Side-chain chemistry at a nanobody interface with a hydrolase-like domain

A protein surface that mixes helices, an exposed strand and scattered charges poses several chemical problems at once: nonpolar groups need covering, backbone groups need hydrogen-bond partners, and charges are costly to strip of water. The target here, a KANL3/Tex30 alpha/beta hydrolase-like domain-containing protein from Actinomycetota, offers such a surface to a nanobody. All structures and binding effects described are computed, and none is measured.

Target sequence: MTLLLYPGAGSDSSHSSLAAIERWVAPHRCVRADFPYRKEGRKAPDRAPKLMASIRDDIAGLPDDEPLVLGGRSMGGRVCSMIAAGVDEQPPPPNLAGLVLVSYPLHPPGKPDRLRVEHLPQVNVPTLFISGTNDTFGTPDEIREWTATMPRKAKVQHLFVDRKGHDLKGCDHTIAGAVVDFLERVLGSEFRG

Starting nanobody: QVQLVESGGGLAKPGGSLRLSCVATGTTFSLGIAGWYRQAPGKDRELVAEILRSGRTFYADSVKGRFTISRDDAKNAVYLQMSDLKSEDTAVYYCNIALRRTDGDTIIAILYWGQGTRVTVSS

Backbone model:
């Protein structure tokens, strides 16, 4: 299997939580990728179509004969979910087997009605959400409410880490362990073996 | 109220052994991922070993082959068997655990740090 991970808007592929996930899924392939704006040294993210195209380009360079799991932190995870939902008017990758969303940014802080949920009902692969209970981008109740619209095939699972915010500070290994447990559940012997 | 009871530290000679213990009490939550970190004077806290609910283990390169982590889910306990101790192993060792409860599709985890157990390795 291959796990492909993206950072949040203000970070890059070297983020310690992504590195921890990579370490814990070894010897399985884990690719930590950056978006074009980050590679070019810019701080402002590109718009969603360019971010999705970048993910598609990265996928094209990976094996297509084994399961693919996409994910990431905050914005990076959200754009992965848009690929899984076909927001760019292309089908999800045929080998897509799962989605890992760390600190999914349900809405901007203080703006709970500016929801980023429209595409979620079109996500048809097992999906793991990992969020802090104090995350100002979405409370556990808000996240559960809007993910309830996801298809049964999404087999939605939640991990909420008590008293943690959007950055999930100090949670790298808890995040990595949850990802390993998810992969083992979704892939079974293909992950263990 | 959750309490982490840490024990097993102390003074050892090079080549010696110690066994650290960390037991979570005062909770109905079960033990999730658990591990040991250490902090030597003037250094950052670093991972030593971790163990998943599945029993899968991970070790820092500096302790691989010398230390063994294990868990006892019935007791909400994690253990670190330290063998072939070296002066470089001198540090305060901290238990770090997640206590978790599952409710349908949701897991709630609470992270706890132990207060620290001193290990000194000197000739």
């Amino acid at each position: 299997m291959t796990l492909l991970l993206y950072p949040g808007a203000g970070s890059d592929s070297s983020h310690s939580s992504l590195a921890a996930i990579e370490r814990w899924v070894a010897p399985h392939r884990c690719v930590r990728a950056d978006f074009p704006y980050r590679k070019e040294g810019r701080k402002a993210p590109d718009r969603a179509p360019k971010l999705m195209a970048s993910i598609r380009d990265d996928i094209a360079g990976l094996p297509d004969d084994e399961p693919l799991v996409l994910g990431g932190r905050s914005m990076g995870g959200r754009v992965c979910s848009m690929i899984a939902a076909g927001v760019d008017e292309q089908p999800p990758p045929p080998n897509l087997a799962g989605l890992v969303l760390v600190s999914y940014p349900l809405h901007p802080p203080g703006k709970p009605d500016r929801l980023r949920v429209e595409h979620l009902p079109q996500v048809n692969v097992p999906t793991l959400f990992i969020s802090g209970t104090n995350d100002t981008f979405g409370t556990p109740d808000e996240i559960r409410e809007w993910t309830a619209t996801m298809p049964r095939k999404a087999k939605v699972q939640h991990l909420f880490v008590d008293r943690k915010g959007h950055d999930l500070k100090g949670c790298d290994h808890t995040i990595a362990g949850a990802v390993v447990d998810f992969l083992e559940r979704v892939l079974g012997s293909e992950f263990r073996g | 109220q959750v309490q982490l009871v840490e024990s097993g530290g102390g003074l050892a000679k090079p080549g010696g052994s110690l066994r650290l213990s960390c037991v979570a009490t005062g909770t109905t939550f079960s033990l999730g991922i658990a591990g040991w970190y250490r902090q030597a004077p003037g250094k950052d806290r670093e991972l030593v070993a971790e163990i998943l609910r599945s029993g899968r283990t991970f070790y820092a390169d500096s302790v691989k082959g010398r230390f063994t982590i294990s868990r006892d889910d019935a007791k909400n306990a994690v253990y670190l068997q330290m063998s072939d101790l070296k002066s470089e192993d001198t540090a305060v060792y901290y238990c770090n655990i997640a206590l978790r409860r599952t409710d349908g599709d949701t897991i709630i985890a609470i992270l706890y740090w132990g207060q620290g157990t001193r290990v000194t390795v000197s000739s």

Numbering is sequential along each chain and follows no antibody scheme. Initially, the binder's CDR1, CDR2 and framework Leu47 gather around target Trp24 and His173, while CDR3 pairs with the target backbone from His158 to Asp162. Each trial is compared with the parent sequence, the best design so far, and its edits are dropped unless a new parent is named. Edited residues belong to the binder, and the residues they touch to the target.

Trial 1 puts glutamate in place of CDR3 Ile107, which lies against Leu159 and forms backbone hydrogen bonds with His158 and Phe160. Predicted binding is essentially unchanged. Glutamate keeps these contacts, probably because the pairing needs only backbone atoms and its methylene groups can cover the leucine.

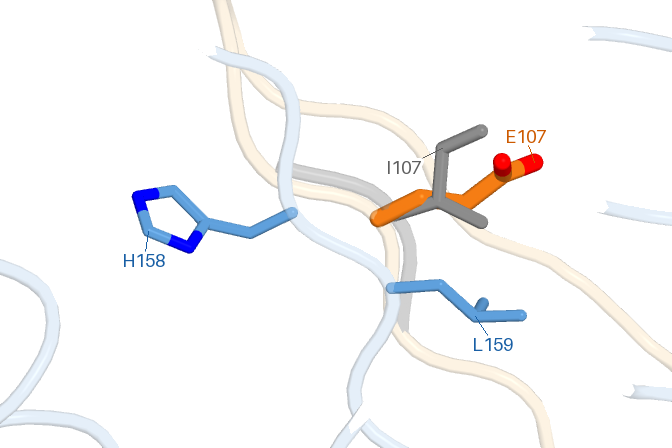
Glutamate in place of Ile107 near target His158 and Leu159, with the old side chain gray, the new one orange and target residues blue. Only one of the repeated predictions is pictured each time, with dashes for its possible hydrogen bonds; the description keeps to bonds found in a majority of the models.

Trial 2 combines phenylalanine in place of Leu52, leucine in place of Phe58, tyrosine in place of Leu111 and phenylalanine in place of Tyr112. In CDR2, Leu52 and Phe58 touch Trp24, with Leu52 also reaching Val180. In CDR3, Leu111 meets Val161, Cys171 and Thr174, while Tyr112 has no consistent partner. The predicted effect is strongly negative. No reliable binding arrangement emerges, so the responsible edit cannot be identified.

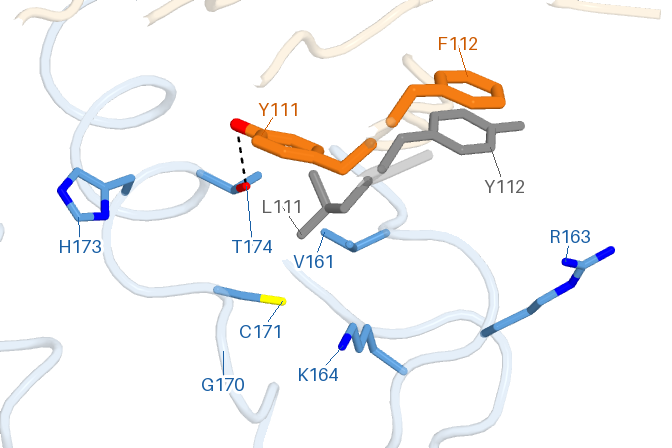
Tyrosine in place of Leu111 and phenylalanine in place of Tyr112, near target Val161, Arg163, Cys171 and Thr174.

Trial 3 tests proline in place of Leu111, the residue nestled against Val161, Cys171 and Thr174. The edit is predicted to destabilize the complex. Proline retains Val161 and makes a backbone hydrogen bond to Arg163, but its short ring seems unable to fill the space beside the other residues.

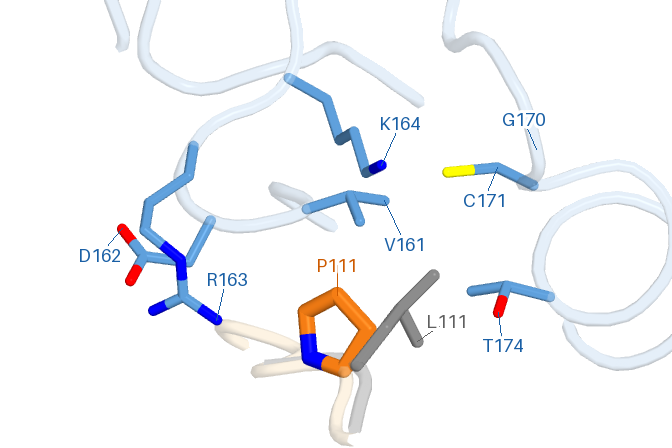
Proline in place of Leu111, near target Val161, Arg163, Cys171 and Thr174.

Trial 4 introduces tyrosine in place of Leu52, which spans Trp24 and Val180. This variant scores below the parent sequence. Tyrosine keeps Trp24, reaches Asp181 and hydrogen-bonds to the Gly177 backbone, while binder Glu50 gains a salt bridge with Arg23 but loses its packing against His173. The new polar contacts apparently do not repay such losses, including the nonpolar contact with Val180.

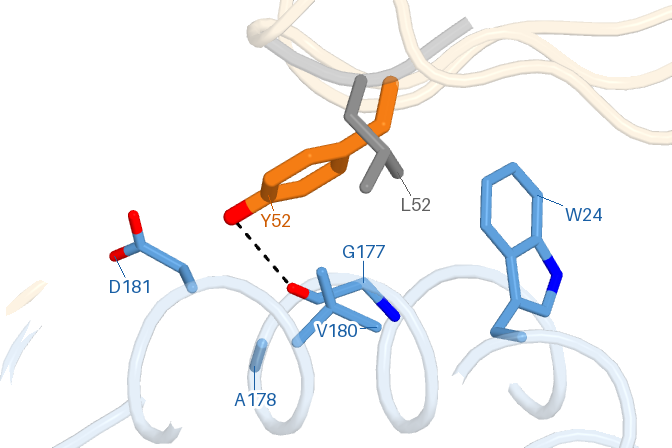
Tyrosine in place of Leu52, near target Trp24, Gly177, Val180 and Asp181.

Trial 5 has valine in place of Glu50, glutamine in place of Phe58, leucine in place of Thr106 and serine in place of Leu111. Glu50, in CDR2, touches Trp24 and hydrogen-bonds to His173; Phe58 touches Trp24; CDR3 Thr106 rests on His158 and Phe160; and Leu111 occupies its nonpolar niche. The design is predicted to bind worse. The binder shifts, with Gln58 hydrogen-bonding to Trp24, Leu106 meeting Val156 and Ser111 pairing with the Phe160 and Asp162 backbone. Losing His173 at position 50 and Cys171 and Thr174 at position 111 may both contribute.

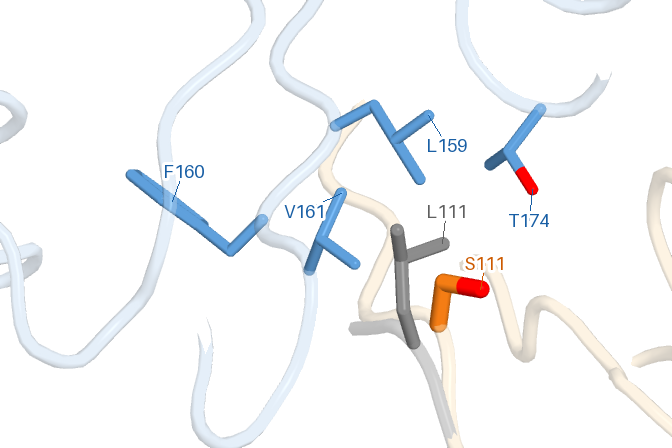
Serine in place of Leu111 near target Phe160, Val161 and Thr174, with the old binder laid onto the new pose.

Trial 6 pairs isoleucine in place of Phe58, a neighbor of Trp24, with methionine in place of CDR3 Ile108, which only grazes Phe160. The predicted effect is neutral. Isoleucine still covers Trp24, and methionine reaches Thr133 and Phe160, suggesting that an aromatic ring at 58 is dispensable in this combination.

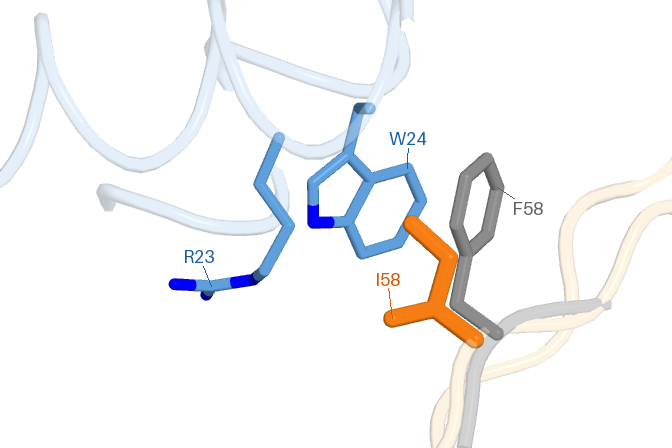
Isoleucine in place of Phe58, beside target Arg23 and Trp24.

Trial 7 uses proline in place of Phe58, again beside Trp24, and arginine in place of Tyr112, which lacks a steady contact. The result scores far below the parent sequence. Proline still touches Trp24, but Arg112 approaches the like-charged Arg163. Repulsion, proline's constraint on the backbone, or both could be responsible.

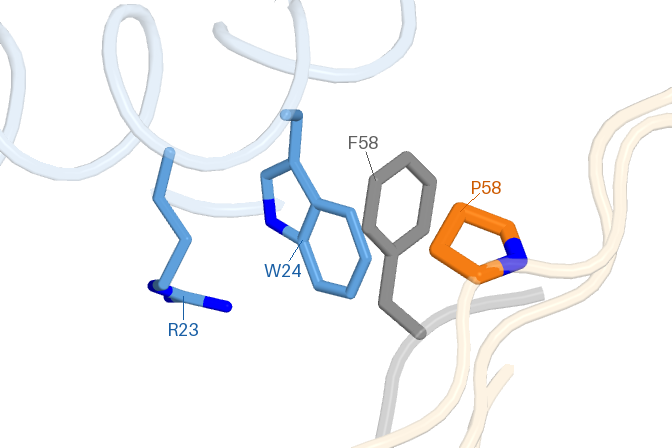
Proline in place of Phe58, beside target Arg23 and Trp24.

Trial 8 sets methionine in place of Phe58, at Trp24, and threonine in place of CDR3 Ile110, which leans on Asp162. Together they are predicted to stabilize the complex, giving a new parent sequence. Methionine reaches Arg23 as well as Trp24, threonine hydrogen-bonds to Asp162, and binder Glu50 gains a hydrogen bond to Trp24. A hydroxyl plausibly suits a carboxylate better than a hydrocarbon does, although neither edit is tested alone.

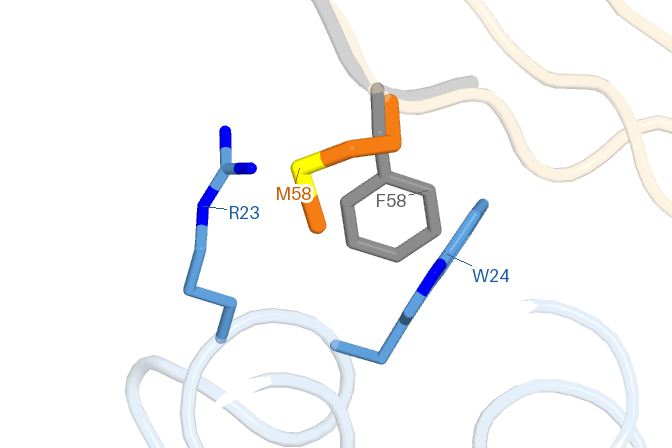
Methionine in place of Phe58, beside target Arg23 and Trp24.

Trial 9 brings methionine in place of CDR2 Tyr59, which has no regular target contact, and leucine in place of Ile107, on the strand at Leu159. Predicted binding is much worse. Leucine reproduces the old contacts and Met59 gains none, so the contacts do not explain the loss.

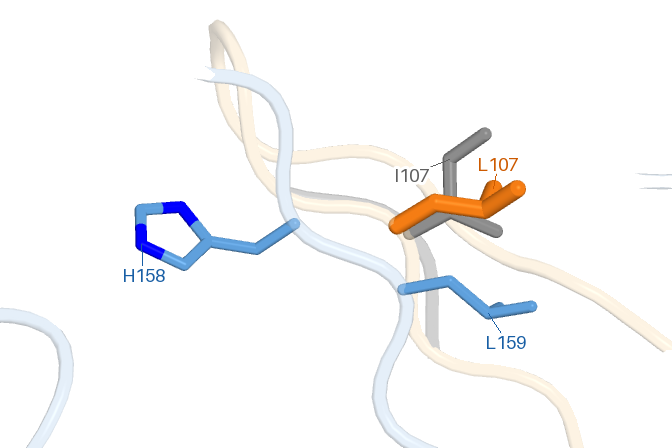
Leucine in place of Ile107, near target His158 and Leu159.

Trial 10 examines phenylalanine in place of CDR1 Ile33, which now touches His173. The predicted effect is positive, and the edit enters the parent sequence. The ring contacts both His173 and Thr174, probably covering more of this helix than isoleucine can.

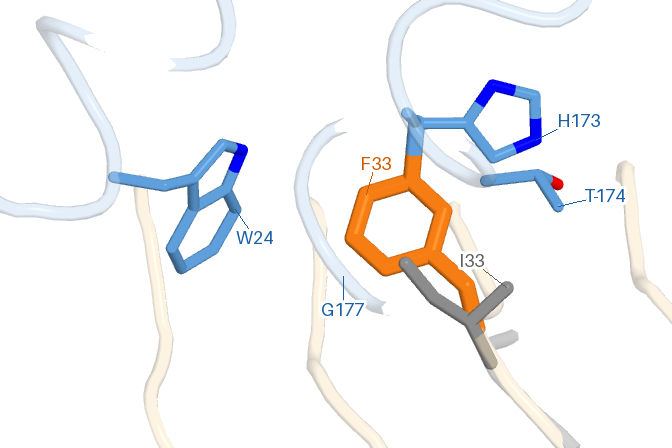
Phenylalanine in place of Ile33, near target Trp24, His173, Thr174 and Gly177.

Trial 11 returns to glutamate in place of Ile107, which still lies against Leu159 and pairs with His158 and Phe160. It scores level with the parent sequence. The pairing survives, while contact with Leu159 disappears, as does that of binder Leu111 with Cys171. The backbone appears to do most of the work at 107 in this pose.

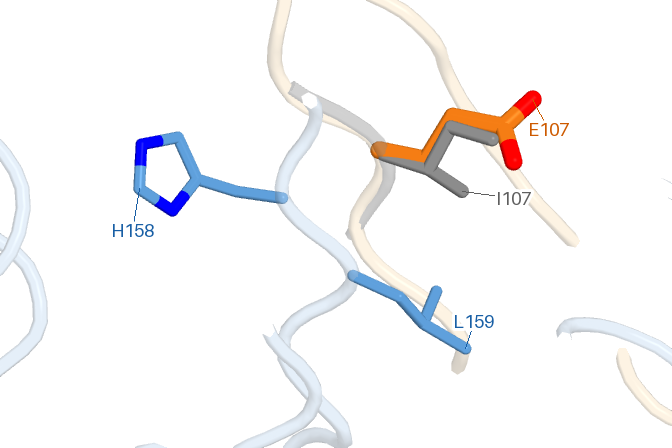
Glutamate in place of Ile107, near target His158 and Leu159.

Trial 12 places arginine in place of Leu52, now in contact with Trp24, Gly177 and Val180. This is predicted to destabilize the complex severely. Arginine keeps Trp24 and forms a salt bridge with Glu184 but gives up Gly177 and Val180. As with tyrosine, a polar gain seems a poor exchange for leucine's fit against the helix.

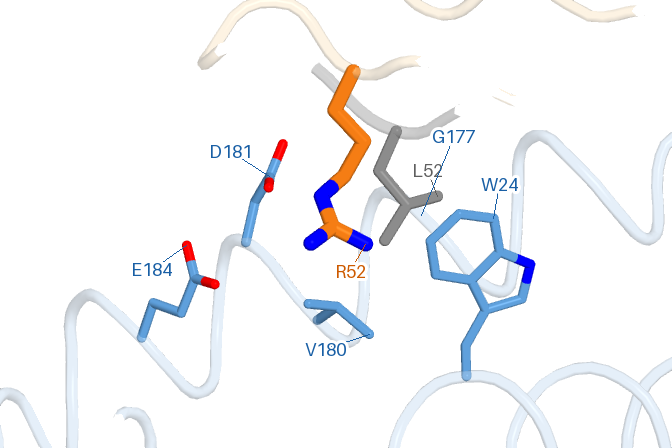
Arginine in place of Leu52, near target Trp24, Gly177, Val180 and Glu184.

Trial 13 joins serine in place of Phe29, serine in place of Gly32, tyrosine in place of Met58 and glutamate in place of Ile107. The CDR1 residues 29 and 32 have no steady partners, Met58 touches Arg23 and Trp24, and Ile107 sits at Leu159. The design is predicted to bind better and becomes the parent sequence.

The binder moves, and Glu107 now pairs with the Val156 and His158 backbone, hydrogen-bonds to Gln157 and forms a salt bridge with Arg185, despite nearby Asp181. Tyr58 hydrogen-bonds to the Trp24 backbone, Ser32 brushes Asp181, and binder Phe33 trades His173 for Leu159 and Ala178. Since glutamate alone is neutral, the gain probably depends on the accompanying edits and the altered strand register.

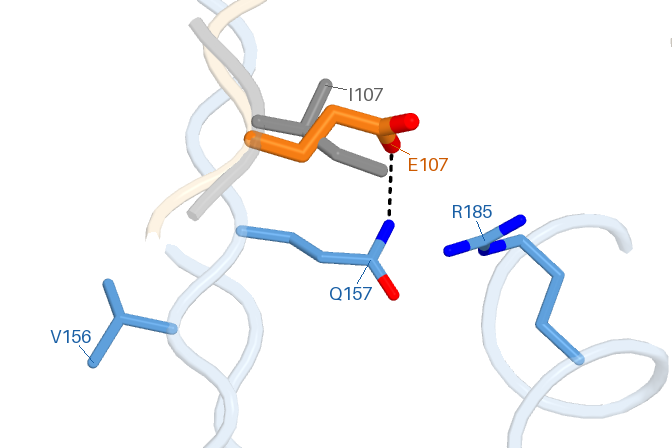
Glutamate in place of Ile107 near target Val156, Gln157 and Arg185, with the old binder laid onto the new pose.

Trial 14 tries leucine in place of Phe33, which covers Leu159, Thr174 and Ala178. Little change in binding is predicted. Leucine retains only Ala178, so the ring's wider reach seems inessential in this pose.

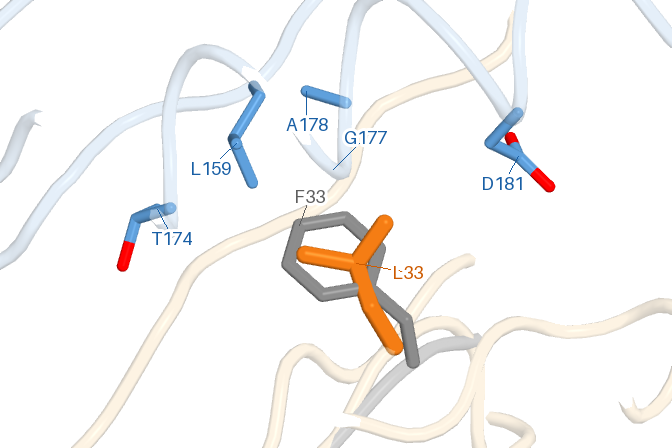
Leucine in place of Phe33, near target Leu159, Thr174 and Ala178.

Trial 15 puts phenylalanine in place of Ser29, isoleucine in place of Phe33, phenylalanine in place of Tyr58 and isoleucine in place of Glu107. Ser29 has no stable contact, Phe33 bridges strand and helix, Tyr58 holds Trp24, and Glu107 engages Gln157 and Arg185. The predicted effect is sharply negative. Position 107 slips back to its earlier register, Ile33 keeps only Thr174, Phe58 lacks the hydrogen bond to Trp24, and binder Arg53 loses Asp181. These contacts may support one another as a group.

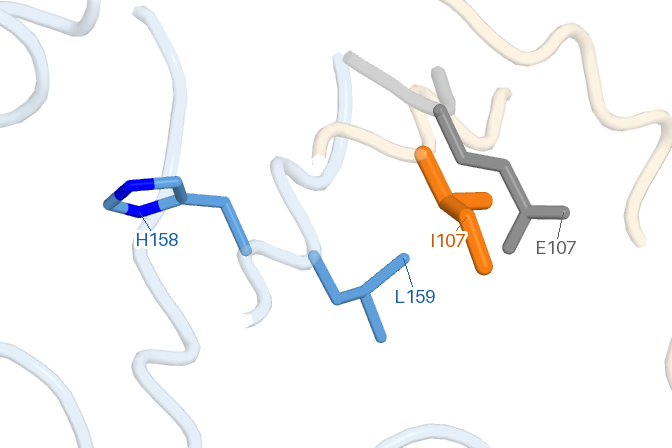
Isoleucine in place of Glu107 near target His158 and Leu159, with the old binder laid onto the new pose.

Trial 16 has glycine in place of Glu50, which rests against Trp24, and valine in place of CDR2 Arg53, which forms a salt bridge with Asp181 and lies beside Arg185. The variant scores below the parent sequence. Both smaller residues scarcely reach the target, so lost packing and the missing salt bridge are plausible causes.

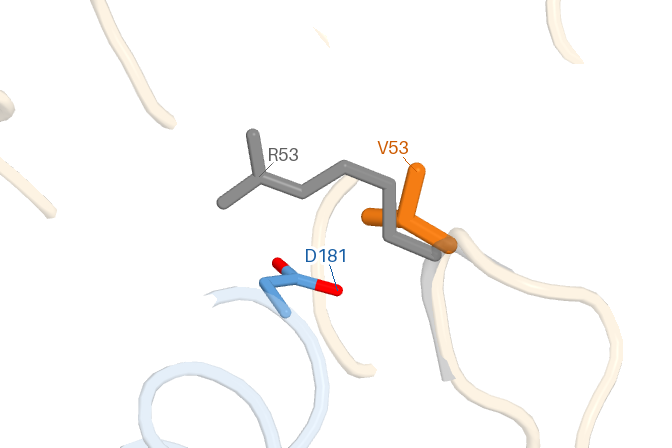
Valine in place of Arg53 near target Asp181, with the old binder laid onto the new pose.

Trial 17 combines serine in place of Arg53 with asparagine in place of CDR3 Asp105, residues that form salt bridges with Asp181 and Arg152, respectively. The design is predicted to bind far worse. The pose shifts, with Ser53 hydrogen-bonding to Asp181 and Asn105 to the Val156 and His158 backbone. Neutral hydrogen bonds apparently fail to replace the charge pairs, though each edit's share is unknown.

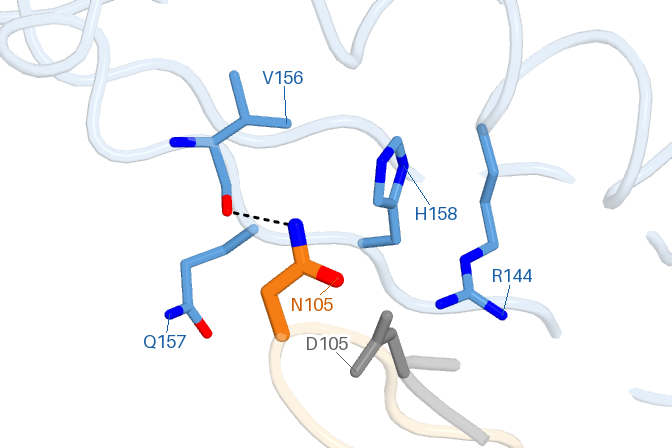
Asparagine in place of Asp105 near target Arg144, Val156 and His158, with the old binder laid onto the new pose.

The best design is therefore that of trial 13, carrying Ser29, Ser32, Phe33, Tyr58, Glu107 and Thr110. It is predicted to bind far better than the start, with a confidently modelled interface.

Final nanobody: QVQLVESGGGLAKPGGSLRLSCVATGTTSSLSFAGWYRQAPGKDRELVAEILRSGRTYYADSVKGRFTISRDDAKNAVYLQMSDLKSEDTAVYYCNIALRRTDGDTEIATLYWGQGTRVTVSS

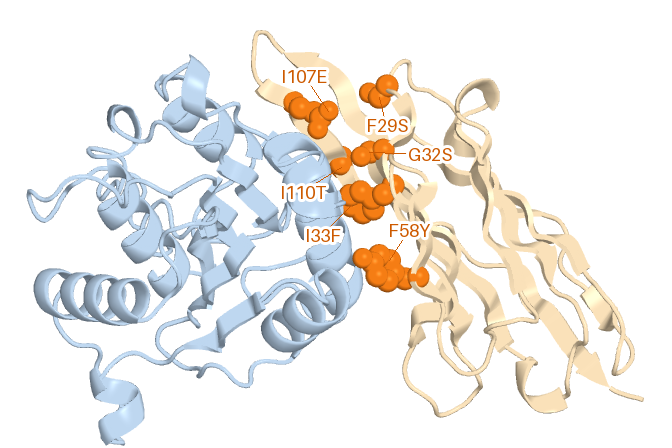
The final complex, with the target pale blue, the binder pale orange and side chains that differ from the start as orange spheres.

For this target, the predictions favor a CDR3 that pairs through binder positions 107, 109 and 111 with the target backbone from Val156 to Asp162. Alongside it they favor nonpolar cover: leucine at 52 against target Gly177 and Val180, leucine at 111 against Val161 and Thr174, and phenylalanine or leucine at 33 over Ala178. Tyrosine at 58 offers target Trp24 both packing and a hydrogen bond.

The favored design also matches charges, with binder Arg53 and Arg56 facing target Asp181 and Glu184, and binder Asp103, Asp105 and Glu107 facing target Arg144, Arg152 and Arg185, although no benefit is isolated for any one pair. The predictions discourage tyrosine or arginine at 52 and proline at 111. Less certainly, because the evidence comes from combined edits, they also discourage proline at 58, arginine at 112, and removing the charges at 50, 53 and 105.